Reading the interface of a minibinder against CymR

The target is the HTH-type transcriptional regulator CymR from a Bacillota bacterium: MKFSTRSEYGLRAMVVLAGIEDATPVSLRQIASLEQISEQYLEQIFMDLKKAELVQSIRGAYGGYLLARDASEISIRQILEVLEGPIFHCECLGKDGEQPSCSFKEEPCIVQVVWRRLQDGMDHILEGMNLRDLQQGKYL

The starting minibinder is: PSEAEQEEALEEFIPEEMPEEDYESPEDARRARRGMRLLVPMVPPYAAEQGMPKPELRMFFRPIFQLVKLLMKVMKRRQ

Co-folded model of the target and the binder:
């Protein structure tokens, strides 16, 4: 599985916000310049981040965005869930949208069990990671 | 599990071989290896809680490598 450009750009923007030491709002134009990401694309990303309460907007001439809370309180799982949706979601082998193709037997489906374990394990790893540690380079 | 048992499990899961990848530089290869060494050990404590057999733990190596690659892209310009 590959992470999207949306997740990369959103994380890069969040790391910029995590680096702010004096609670000075950062405009999307500033982030776009720093990270070489189109401002229009950042507007779409920040709409979802704000709705998820991971960032807050500040109005006015010196407005922009700040993290909604300390970077150590924002898990990487929370950010990626906003940007990618559920990470490693089990599709139940269905391709018709409404009707799953998985077995209706009473036994657990082997494919579903494996995907659920993968999903839960990755969620566990991502929940143990936070934006402050990422910003400080602790995962690389 | 005790700290000693966790250390033994970590040695078992610290990859000596990286997934094959064409890195842009030797520094990128070292960062990828370090990222794997930092994140892969998070799997054994979780797997023990779920009763997962050790051979099944390999299912996490590729997804964790993809996560490491994402983080490398995110942090590439932070120097």

Every structure and outcome here comes from computational prediction, not from experiment.

What happens when the binder's L38, which rests against target Y139 and L140, receives the mutation L38I? The modelled interface is essentially unchanged, and the starting sequence remains the working design. Isoleucine touches the same residues, suggesting that this spot accepts either shape of aliphatic side chain.

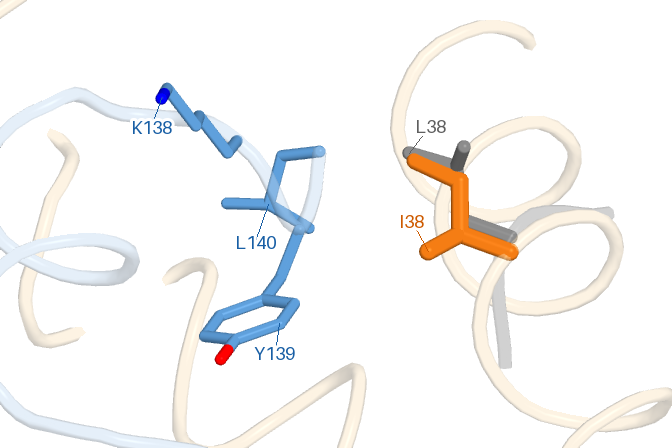
L38I beside target K138, Y139 and L140, with the old side chain gray, the new one orange and the target's residues blue. Here and below, any dashes link polar atoms that lie close in one sampled model; the text goes by what most predictions agree on, which may be fewer bonds.

How does the binder fare with L38M, L71W and M75Y together? All three original residues touch target L140, while L71 also meets L134, and M75 meets V15, L134 and Q135. The modelled interface holds level, and the variant is set aside. The binder's W71 spreads across a wider patch, including target I76, M129 and Y139, and hydrogen bonds to the K138 backbone. However, its M38 lets go of target L140, and its Y75 leaves V15 and L134, so gains and losses may cancel.

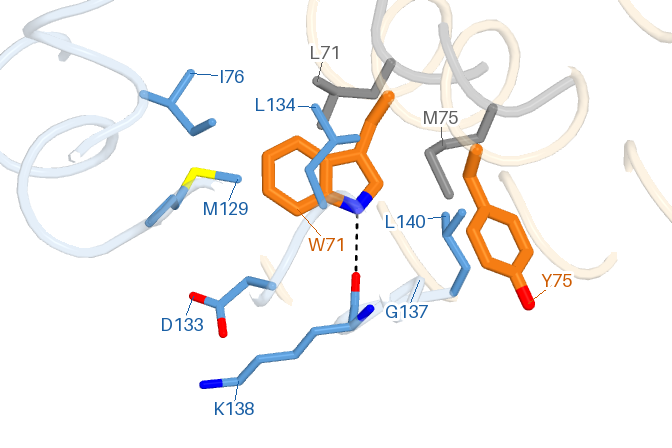
L71W and M75Y with target I76, M129, D133, L134, G137, K138 and L140.

What follows from L39A and V43S, where binder L39 lies against target M129 and binder V43 only grazes I125? The modelled interface deteriorates sharply, and the mutations are dropped. The prediction cannot place this variant reliably. Both changes remove nonpolar surface from the second helix, and losing the leucine's packing is a plausible cause, though the pair is not separated.

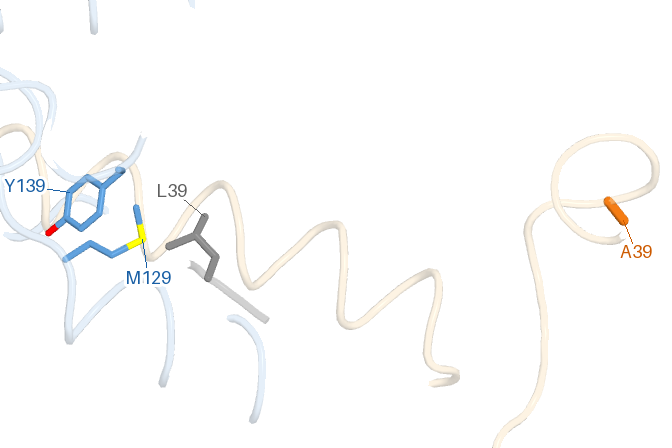
L39A near target M129 and Y139, with the variant laid onto the earlier design's pose.

Does F60Y change matters, given that the binder's phenylalanine sits on target L118, G121 and M122? There is no appreciable change in the modelled interface, so F60 stays. Tyrosine preserves that packing, and its hydroxyl hydrogen bonds to the backbone of target R117. Such a bond may do little more than replace one with water.

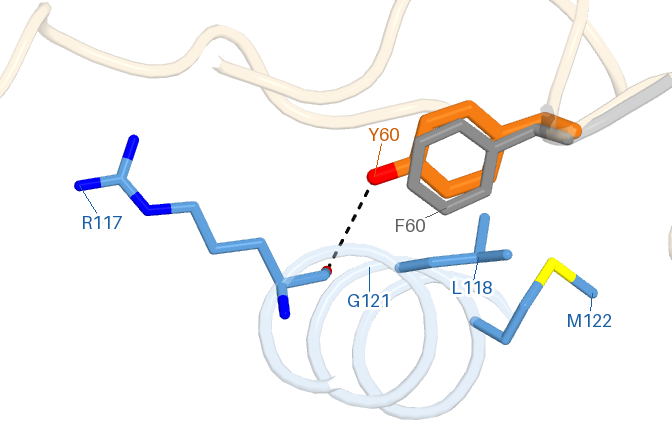
F60Y among target R117, L118, G121 and M122.

What about A9L, at a position in the binder's first helix that makes no lasting contact with the target? The modelled interface improves, and this variant becomes the working design. The leucine makes no lasting contact either, so the contacts do not explain the gain. An effect on the binder's own fold is one possibility.

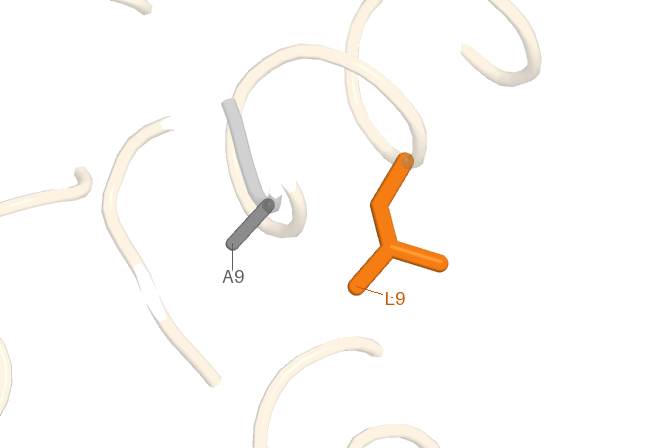
A9L, with the old binder laid onto the new pose and no target residue close enough to draw.

How do P41G, P44A and K73R act together? In the binder, P41 has no consistent target partner, P44 touches target G121 and H124, and K73 lies against target E8. The result is an improvement in the modelled interface, and all three mutations join A9L in the working design. R73 adds a salt bridge to target E8. Neither G41 nor A44 holds a steady contact, but the binder's V43 now settles on target G121 and I125. The charge pair may help, as may removing prolines, which lack the backbone NH used in helical hydrogen bonds, but their shares cannot be separated.

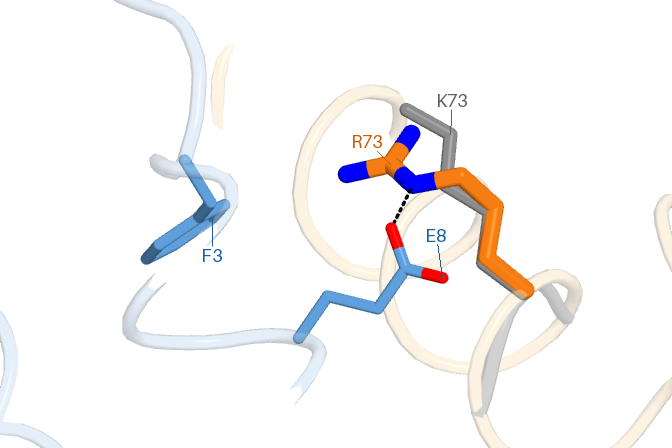
K73R beside target F3 and E8.

What comes of L39M, M59F and F60G? Binder L39 contacts target M129, M59 contacts V114, and F60 covers L118, G121 and M122. The modelled interface deteriorates severely, leaving the working design as it was. No dependable pose emerges. Glycine strips away a side chain that fills a hydrophobic patch, which is a likely cost, although either accompanying mutation could contribute.

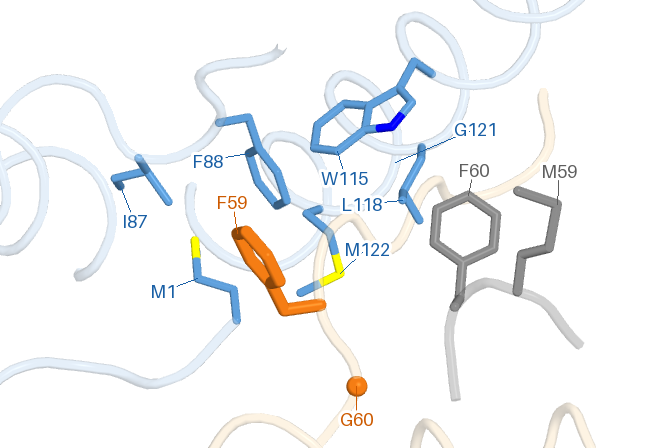
M59F and F60G laid onto the earlier design's pose, with target M1, I87, F88, W115, L118, G121 and M122.

Where do R31V, R34W and L70K lead? Both binder arginines touch target L140, R34 also hydrogen bonds to the K138 and L140 backbones, and binder L70 nestles among target F3, E8 and L11. They bring a large deterioration in the modelled interface and are discarded. The variant has no trustworthy placement. Tryptophan probably cannot reproduce the arginine's hydrogen bonds, and lysine would put a charge into a largely nonpolar site, so there are several possible causes.

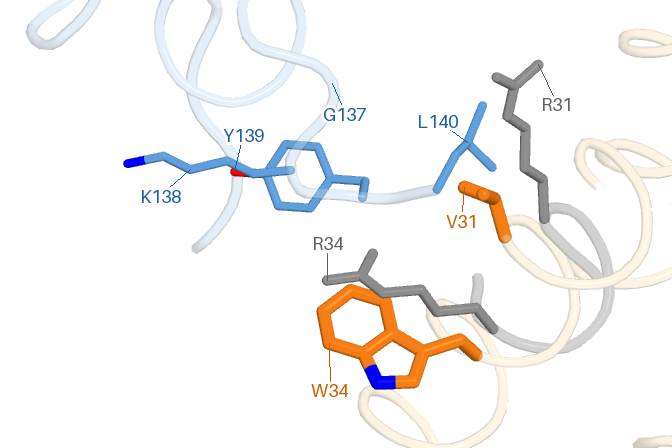
R34W and R31V laid onto the earlier design's pose, near target G137, K138, Y139 and L140.

And the combination R31M, Y46L and V74Y? Binder R31 leans on target L140, Y46 on D120, G121 and H124, and V74 on E8, L11 and R12. Here the modelled interface deteriorates greatly, and nothing is carried forward. With the pose uncertain, one can only infer that tyrosine may crowd the space valine occupied, or that the original residues at binder positions 31 and 46 are missed.

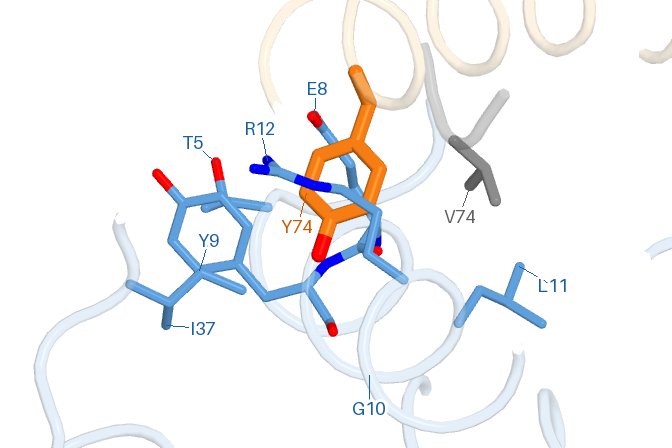
V74Y laid onto the earlier design's pose, among target T5, E8, Y9, G10, L11, R12 and I37.

What is the effect of M42H with R78I? The binder's M42 lies across target I125, G128 and M129, while its R78 touches V15 and forms a salt bridge with E35, close to the like charge of R12. The modelled interface deteriorates, so both original residues stay. H42 merely brushes target H124, and I78 retains only the V15 contact. Lost hydrophobic packing and the lost salt bridge may together outweigh any relief of charge repulsion.

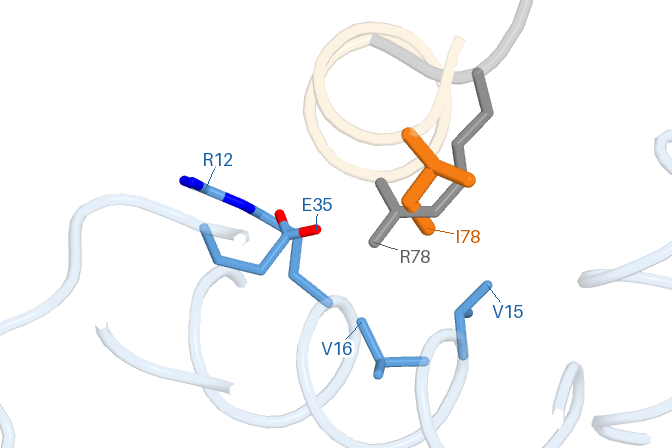
R78I with target R12, V15, V16 and E35.

How does I64F turn out, where the binder's isoleucine meets target M122 and I125? This mutation makes the modelled interface deteriorate and is not kept. The ring reaches the same partners, but binder M42 loses target G128 and binder V43 loses G121. The extra bulk may nudge the second helix away from the target.

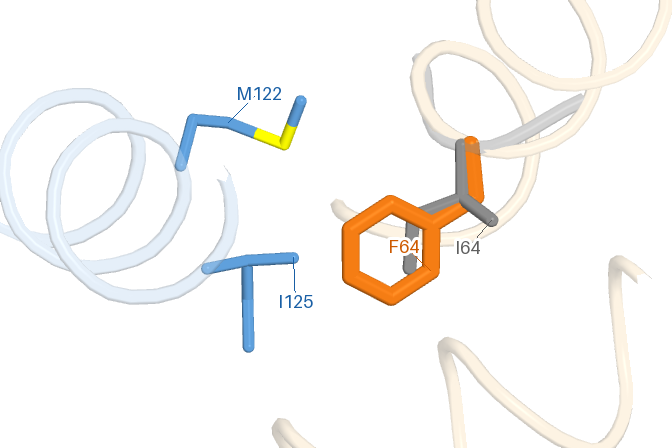
I64F against target M122 and I125.

What do L38I, L70D and V74T do as a set? Binder L38 touches target Y139, L70 touches F3, E8 and L11, and V74 touches E8, L11 and R12. A steep deterioration of the modelled interface follows, and the set is rejected. The binder's position can no longer be predicted with confidence. Since L38I alone was neutral in the starting design, suspicion falls on the polar replacements, especially an aspartate facing hydrophobic residues and the negatively charged target E8.

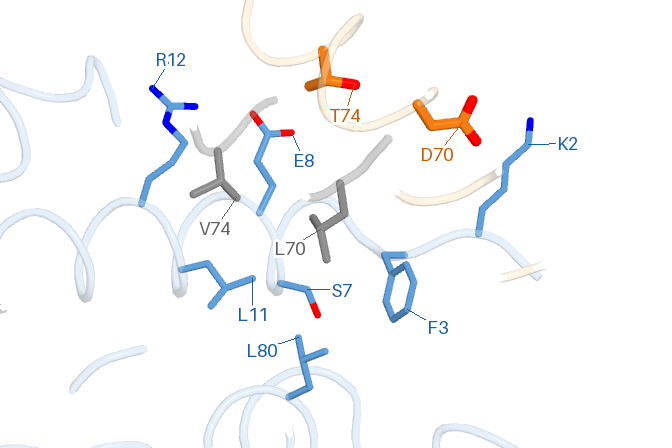
L70D and V74T laid onto the earlier design's pose, with target K2, F3, S7, E8, L11, R12 and L80.

How does the working design respond to R31I, M52K and F60Y? Its R31 contacts target L140, its M52 contacts R117, and its F60 contacts L118, G121 and M122. The modelled interface deteriorates by a wide margin, and the variant is left behind. I31 still reaches target L140, and Y60 behaves as it did alone, but K52 scarcely meets target R117. Repulsion between those positive side chains is a reasonable guess. R31I may also matter, since binder R34 loses its hydrogen bond to target K138.

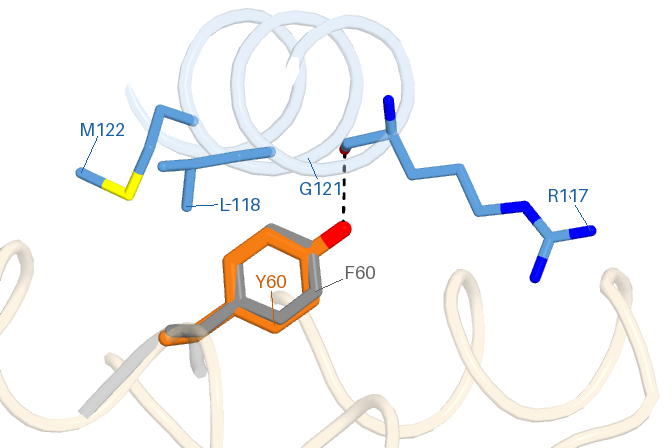
F60Y with target R117, L118, G121 and M122.

What results from pairing F60L with M75Y, when binder F60 rests on target L118, G121 and M122, and binder M75 on V15, L134, Q135 and L140? The modelled interface stays about where it was, and neither mutation is adopted. L60 keeps target L118 and M122, while Y75 packs against L134, G137 and L140 and hydrogen bonds to the L134 backbone. Position 60 therefore seems able to manage without a ring, at least in this pairing.

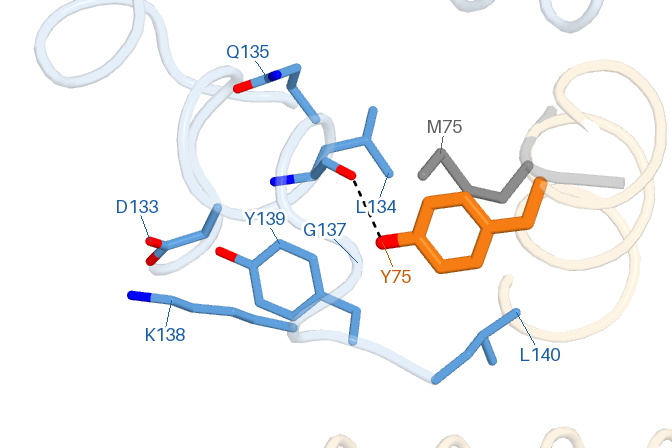
M75Y among target D133, L134, Q135, G137, K138, Y139 and L140.

What does V43N do to a binder position that now touches target G121 and I125? It leaves the modelled interface much the same, and the working design keeps its valine. Asparagine holds on to target I125 but not G121. This tolerance suggests that the valine is dispensable, and points toward L39A in the earlier pairing with V43S.

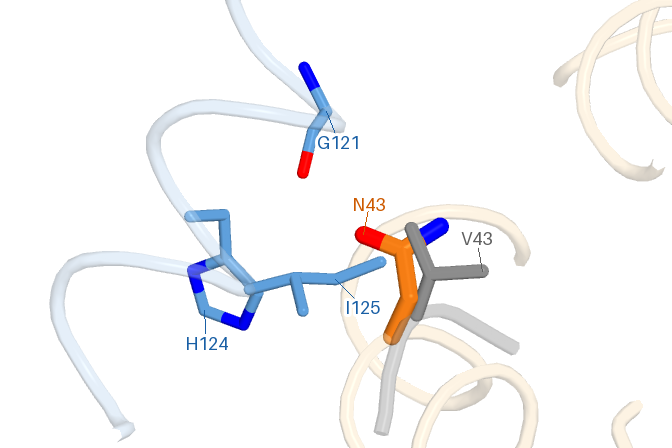
V43N near target G121, H124 and I125.

What happens with V43G and P63G, where binder V43 meets target G121 and I125, and binder P63 meets M122? The modelled interface improves, and both mutations enter the working design. The glycines only skim the target, but the binder's Y46 gains a hydrogen bond to the backbone of target R117, its Q50 packs against R117, and its M52 reaches L118. Removing side chains, including a proline within the third helix, may let the helices settle differently. Neither mutation is tested alone.

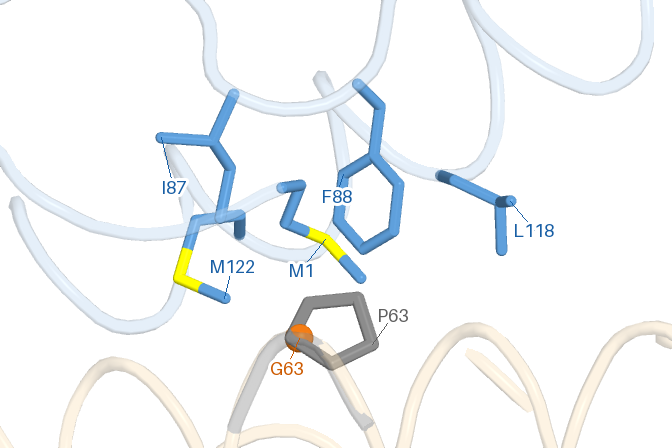
P63G near target M1, I87, F88, L118 and M122.

The best design overall carries A9L, P41G, V43G, P44A, P63G and K73R. Its modelled interface is confidently predicted and greatly improved over the start. Its sequence is: PSEAEQEELLEEFIPEEMPEEDYESPEDARRARRGMRLLVGMGAPYAAEQGMPKPELRMFFRGIFQLVKLLMRVMKRRQ

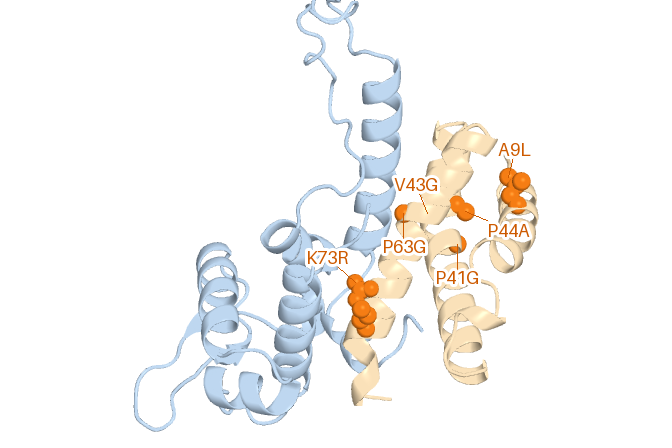
The whole final complex, with the target pale blue, the binder pale orange and the side chains that differ from the start as orange spheres.

For this target, the predictions favor a broad hydrophobic face built from the binder's second and third helices. Binder L39 and M42 cover the patch around target M129, F60 and I64 meet L118 and I125, and L67, L70 and V74 line the surface formed by F3, L11 and L126. Binder L38, L71 and M75 pack around target L134, Y139 and L140, where larger residues appear tolerated but bring no net gain. Position 60 seems to need a sizeable hydrophobic side chain, while 64 does better with isoleucine than with phenylalanine.

Around that face, the predictions favor charged binder residues with matching partners: R73 with target E8, R78 with E35, E56 with R117, and R34 with the L140 backbone. They also favor small residues at binder positions 41, 43, 44 and 63, although these gains came in groups, and leucine at 9 for reasons that remain unclear.

The changes to avoid, mostly inferred from combined mutations, are shrinking binder L39 or removing the F60 side chain, placing a charge at 70, putting bulk at 64 or 74, making 42 polar, and setting a lysine at 52 opposite target R117. R31 and R78 are also best retained, since the modelled interface deteriorates in every variant that replaces either.